Nanobody variants against a bacterial BadM/Rrf2 family transcriptional regulator

The target is a BadM/Rrf2 family transcriptional regulator, with this sequence: MQLNDFSDYSLRVLVYAAARPDRRCATAEVASAFGISRHHVVKVVHTLQRLGYLETTRGRGGGFQLAHAPEAIRVGDVIRQTEGTLSLVECFDDGSTCPLTPACGLKLALEEAFGAFFATLDRWTLADIIGQPRWIARARLLHPEDDHVHV

The starting nanobody, numbered sequentially along its chain, is: QVQLVESGGALVQPGGSLRLSCAASGFTSSDSPWRWYRQAPGKEREWVAGINTRTGVISYEDSVEGRFTISRDDARNTVYLQMNSLKPEDTAVYYCTKIEFPSSGGPGKTYWGQGTQVTVSS

All structures and outcomes here come from computation, not from measurement.

The first variant changes binder isoleucine 99 to phenylalanine, in CDR3. The starting design has no reliable pose on the target, so Ile99 has no assignable contacts. Predicted affinity goes down. The aromatic variant cannot be placed reliably either, and the starting design remains the current lead.

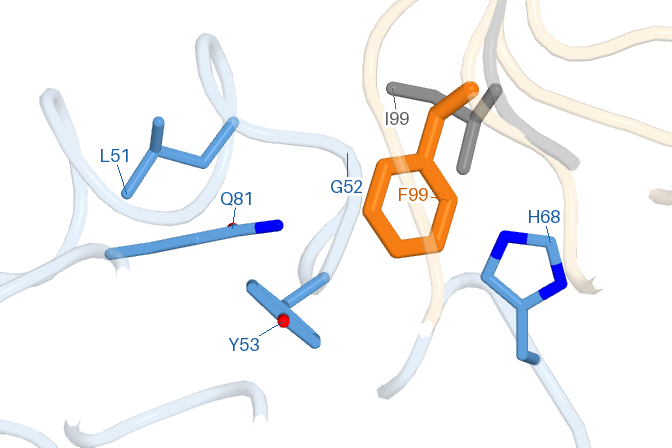
Isoleucine 99 (old side chain, gray) to phenylalanine (new, orange), with the old binder laid onto the new pose and target residues including Tyr53, His68 and Gln81 in blue. These views use one predicted model apiece and draw its polar contacts as dashes; a bond that most other predictions lack is treated as absent in the text.

The next variant changes glycine 106 to methionine, at another CDR3 position with no established partner. It is predicted to bind worse than the current lead. Adding a long hydrophobic side chain leaves the pose uncertain, so contacts cannot explain the drop.

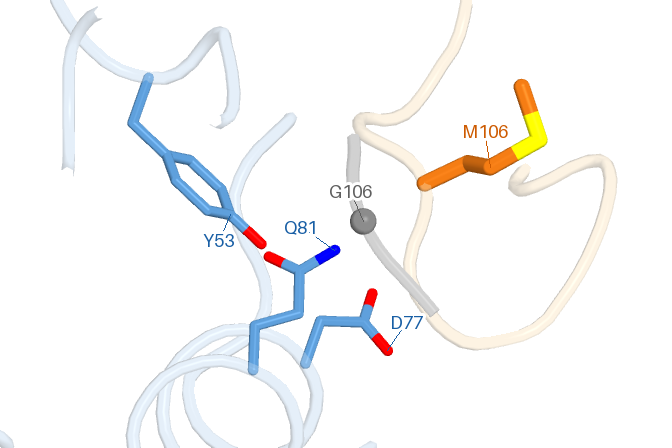
Glycine 106 to methionine, with target Tyr53, Asp77 and Gln81.

In CDR1, arginine 35 to phenylalanine replaces a charged residue whose contacts are likewise undefined. Against the current lead, the prediction is worse. No dependable pose emerges to show whether the lost charge or the added ring is responsible.

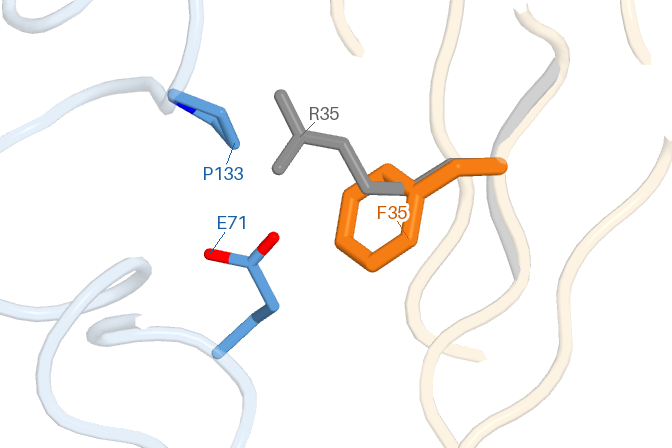
Arginine 35 to phenylalanine, with target Glu71 and Pro133 and the old binder laid onto the new pose.

Proline 102 to threonine swaps a rigid CDR3 residue, with no contacts yet assigned, for a small polar one. Predicted affinity falls. The placement on the target is still unresolved and offers no explanation.

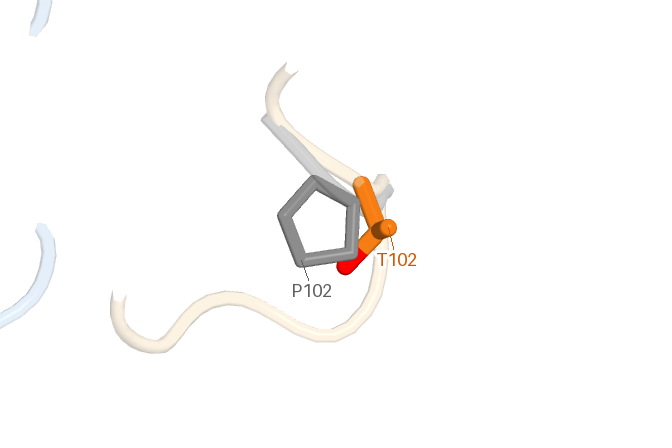
Proline 102 to threonine, with no target residue close enough to draw.

Glycine 106 to proline restricts the backbone at the flexible position tried earlier, still without known partners. This variant is expected to bind worse than the current lead, and it also lacks a trustworthy pose. Since both methionine and proline lose ground, the position may need glycine's small size or backbone freedom.

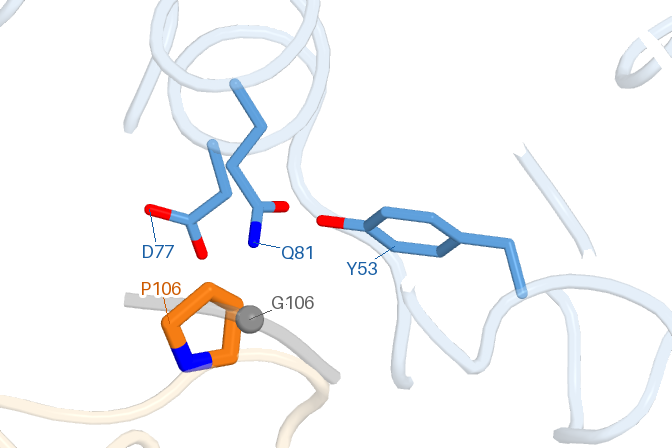
Glycine 106 to proline, with target Tyr53, Asp77 and Gln81.

Glycine 105 to aspartate puts a negative charge on the neighboring CDR3 residue, whose contacts are also unknown. The computed result is worse than for the current lead. The binding mode stays uncertain, and the starting design is retained.

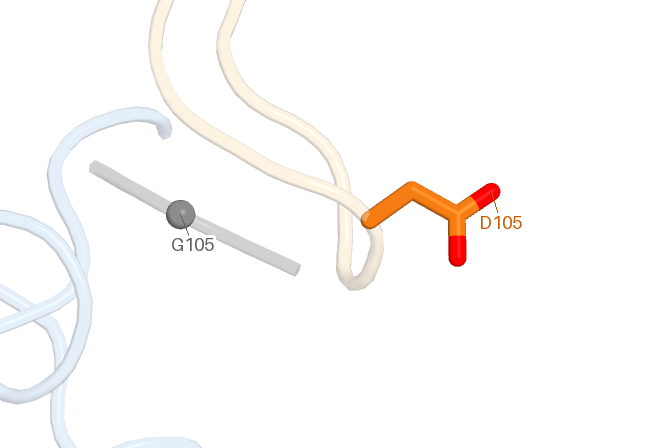
Glycine 105 to aspartate, with the old binder laid onto the new pose and no target residue close enough to draw.

Glycine 105 to proline puts a rigid ring at the same unplaced position. Predicted affinity goes up, and this variant becomes the current lead. The nanobody now has a credible pose, with Pro105 resting against target Asp77 and Gln81, both helical residues. Proline probably steadies the loop while giving it a small surface to lay against the helix. The nearby Asp77 could also explain why a negative charge at position 105 does not help.

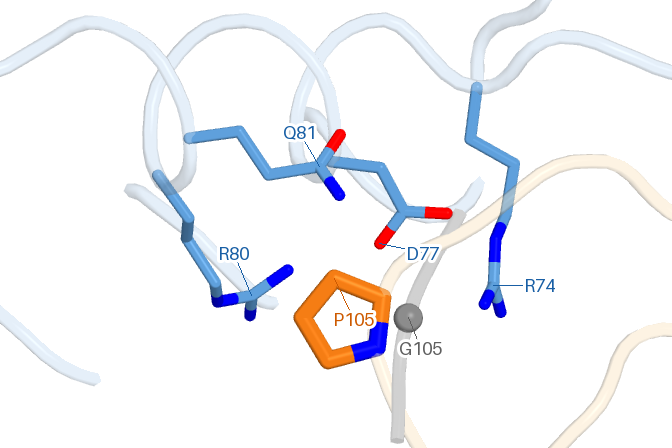
Glycine 105 to proline, with target Arg74, Asp77, Arg80 and Gln81.

Isoleucine 99 to phenylalanine is now made with Pro105 in place. In the current lead, Ile99 sits against target Glu71 and Ala72. The variant is predicted to bind far worse and is set aside. It no longer has a reliable pose, which suggests that the broad ring does not fit the space isoleucine occupies.

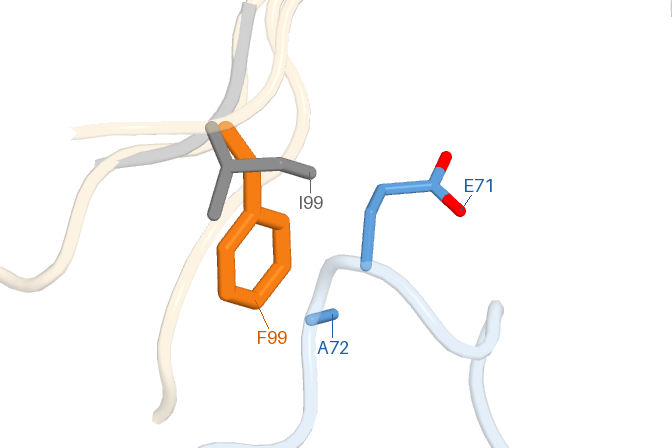
Isoleucine 99 to phenylalanine, with target Glu71 and Ala72 and the variant laid onto the earlier design's pose.

In CDR2, valine 57 to isoleucine adds one carbon to a side chain that touches target Trp124 and Asp128. The prediction is better than for the current lead, so Ile57 is carried forward with Pro105. Isoleucine touches the same residues, while binder Thr55 loses its hydrogen bond to Asp128. The longer hydrophobic side chain may cover the tryptophan more fully, enough to outweigh that loss.

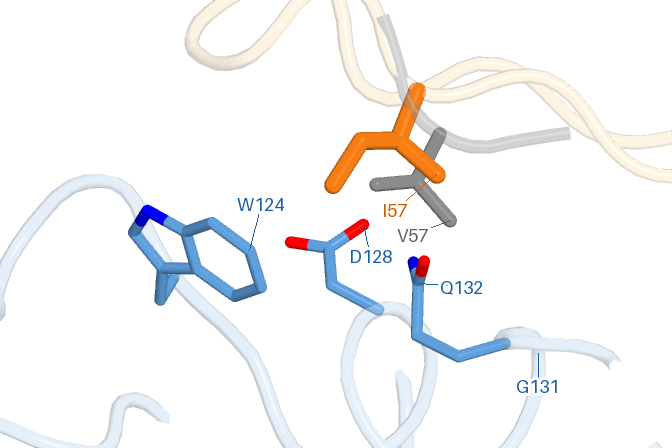
Valine 57 to isoleucine, with target Trp124, Asp128, Gly131 and Gln132.

Isoleucine 57 to asparagine places a polar amide where the current lead has hydrocarbon against target Trp124 and Asp128. Predicted affinity goes down, and Ile57 stays. Asn57 forms a hydrogen bond to Asp128 but gives up Trp124. Elsewhere, binder Pro105 gains contact with target Arg80 and a backbone hydrogen bond to Gln81. Binder Trp47 leaves target Val151, and the backbones of binder Arg54 and Pro102 lose their hydrogen bonds to target Arg123 and Arg74, respectively. Taken together, valine, isoleucine and asparagine suggest that nonpolar contact with Trp124 is worth more here than a hydrogen bond, though the other shifts may contribute.

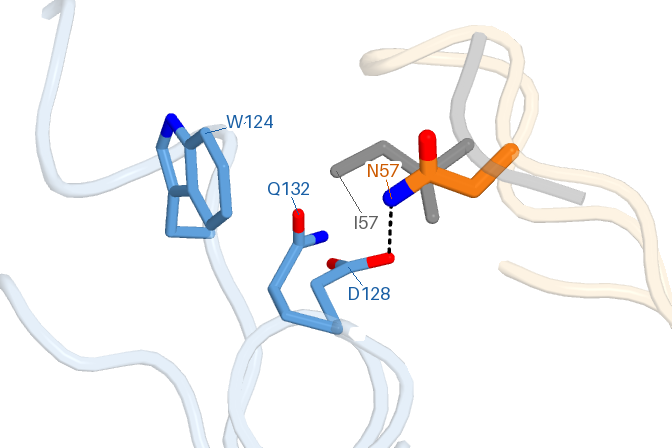
Isoleucine 57 to asparagine, with target Trp124, Asp128 and Gln132.

Isoleucine 99 to phenylalanine comes up again, this time alongside both Ile57 and Pro105. Ile99 still contacts target Glu71 and Ala72 in the current lead. The variant is modelled as binding far worse. The defined pose disappears again, so the change in CDR2 apparently does nothing to accommodate the ring.

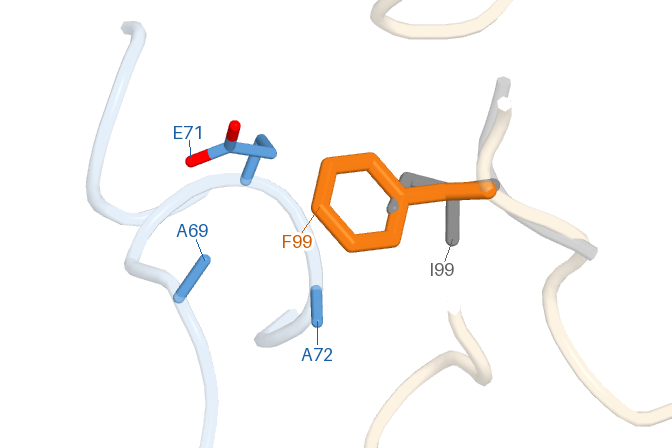
Isoleucine 99 to phenylalanine, with target Ala69, Glu71 and Ala72.

Isoleucine 99 to leucine keeps the size and hydrophobicity of the side chain facing target Glu71 and Ala72, but moves its branch one carbon outward. Compared with the current lead, the prediction is far worse, and Ile99 is kept. This variant cannot be placed with confidence either. Bulk alone therefore cannot account for both substitutions, and the position probably depends on isoleucine's particular shape, branched close to the backbone.

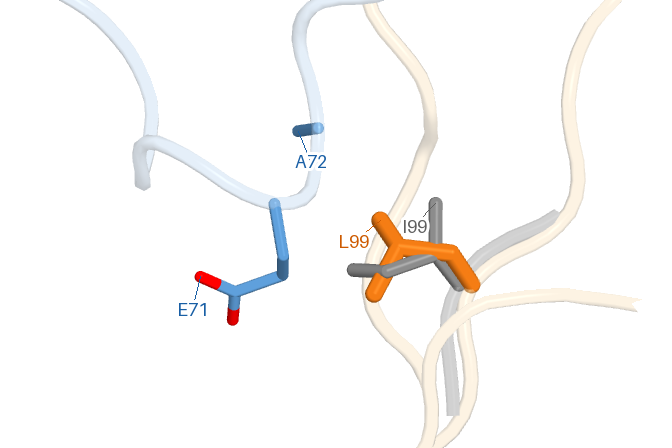
Isoleucine 99 to leucine, with target Glu71 and Ala72.

Arginine 54 to alanine shortens a CDR2 residue that lies against target Arg123 and hydrogen-bonds to it through the binder backbone. Predicted affinity rises, and Ala54 joins Ile57 and Pro105 in the current lead. Alanine keeps both interactions with Arg123. In CDR3, Pro105 gains a backbone hydrogen bond to target Gln81, while Pro102 loses its own to target Arg74. The likely benefit is the removal of a positive charge beside a target arginine, at a position where the hydrogen bond needs no long side chain.

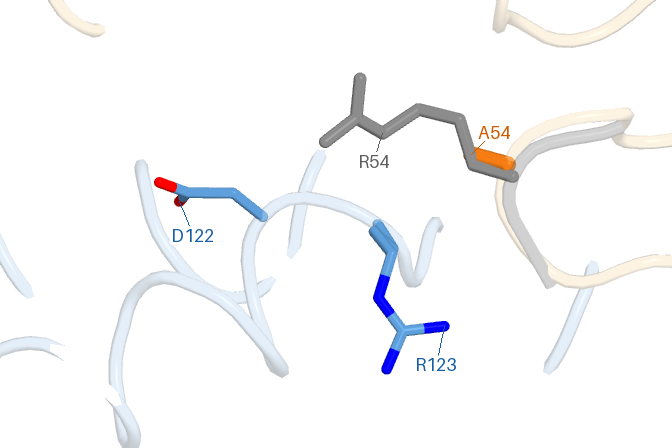
Arginine 54 to alanine, with target Asp122 and Arg123.

Asparagine 52 to leucine, also in CDR2, exchanges an amide for a nonpolar group of similar size. Asn52 touches target Asp128 and hydrogen-bonds both to it and to the backbone of Arg123. The variant is expected to bind far worse and is not kept. The pose shifts, leaving Leu52 against target Ala127, Asp128 and Pro133. Binder Ala54 moves its backbone hydrogen bond from Arg123 to Asp128 and meets Trp124, and binder Trp47 reaches target Arg134. Meanwhile binder Thr55 and Ile57 come away from Arg123 and Trp124, respectively. The amide's hydrogen bonds probably hold CDR2 in register, which a leucine side chain cannot do.

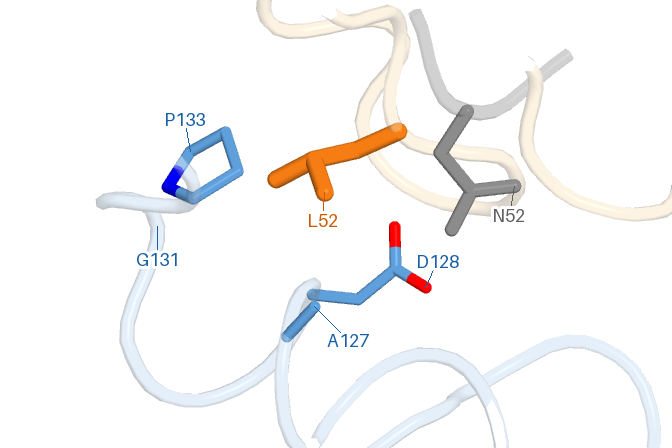
Asparagine 52 to leucine, with target Ala127, Asp128 and Pro133 and the old binder laid onto the new pose.

Threonine 55 to isoleucine removes the hydroxyl from, and enlarges, a CDR2 residue touching target Arg123 and Trp124. The prediction is about level with the current lead, which keeps Thr55. Ile55 preserves those contacts and also reaches Asp128. The position seems to accept either branched side chain, with no clear benefit from the extra nonpolar surface.

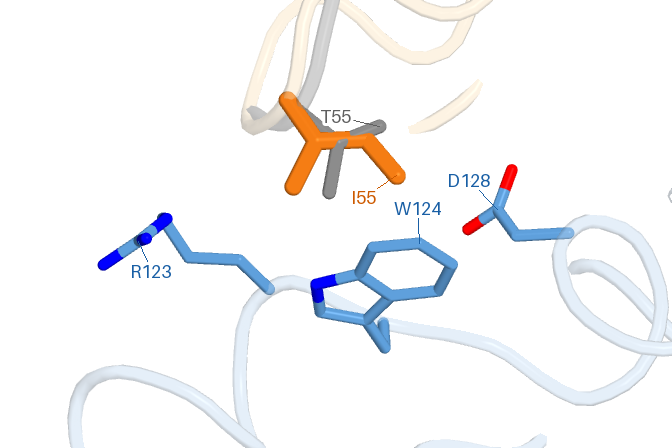
Threonine 55 to isoleucine, with target Arg123, Trp124 and Asp128.

The best design overall combines arginine 54 to alanine, valine 57 to isoleucine and glycine 105 to proline. It is predicted to bind far better than the starting nanobody, with moderate confidence in the modelled interface. Its sequence is: QVQLVESGGALVQPGGSLRLSCAASGFTSSDSPWRWYRQAPGKEREWVAGINTATGIISYEDSVEGRFTISRDDARNTVYLQMNSLKPEDTAVYYCTKIEFPSSPGPGKTYWGQGTQVTVSS

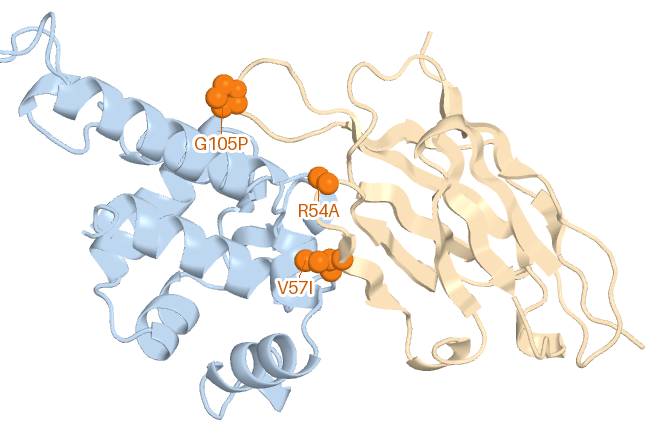
The whole final complex, with the target pale blue, the binder pale orange and the side chains that differ from the start as orange spheres.

The predictions favor a binder that engages several neighboring patches on this target. Around target Glu71 and Ala72, they favor isoleucine at binder position 99. Glu71 also takes a salt bridge from binder Arg35 and a hydrogen bond from framework Tyr37, and touches Pro33. Binder Phe101 lies against target Ala72 and Arg74, and Gly108 pairs its backbone with that of Ala72. Of these supporting residues only Arg35 is mutated, and before any pose is established, so their importance is largely inferred from the model.

At target Asp77, Arg80 and Gln81, the predictions favor a rigid proline at binder position 105, followed by Gly106, whose backbone hydrogen-bonds to Asp77. Binder Pro107 extends this patch to target Tyr53 and His68. At target Arg123, Trp124 and Asp128, they favor a CDR2 with a hydrogen-bonding asparagine at 52, a small uncharged residue at 54, threonine or isoleucine at 55, and a hydrophobic isoleucine at 57.

The predictions weigh most heavily against reshaping binder Ile99, even to leucine, and against replacing the Asn52 amide with hydrocarbon. They also disfavor arginine at 54 and asparagine at 57. On the less certain evidence of variants without a reliable pose, they argue for avoiding phenylalanine at 35, threonine at 102, aspartate at 105, and methionine or proline at 106.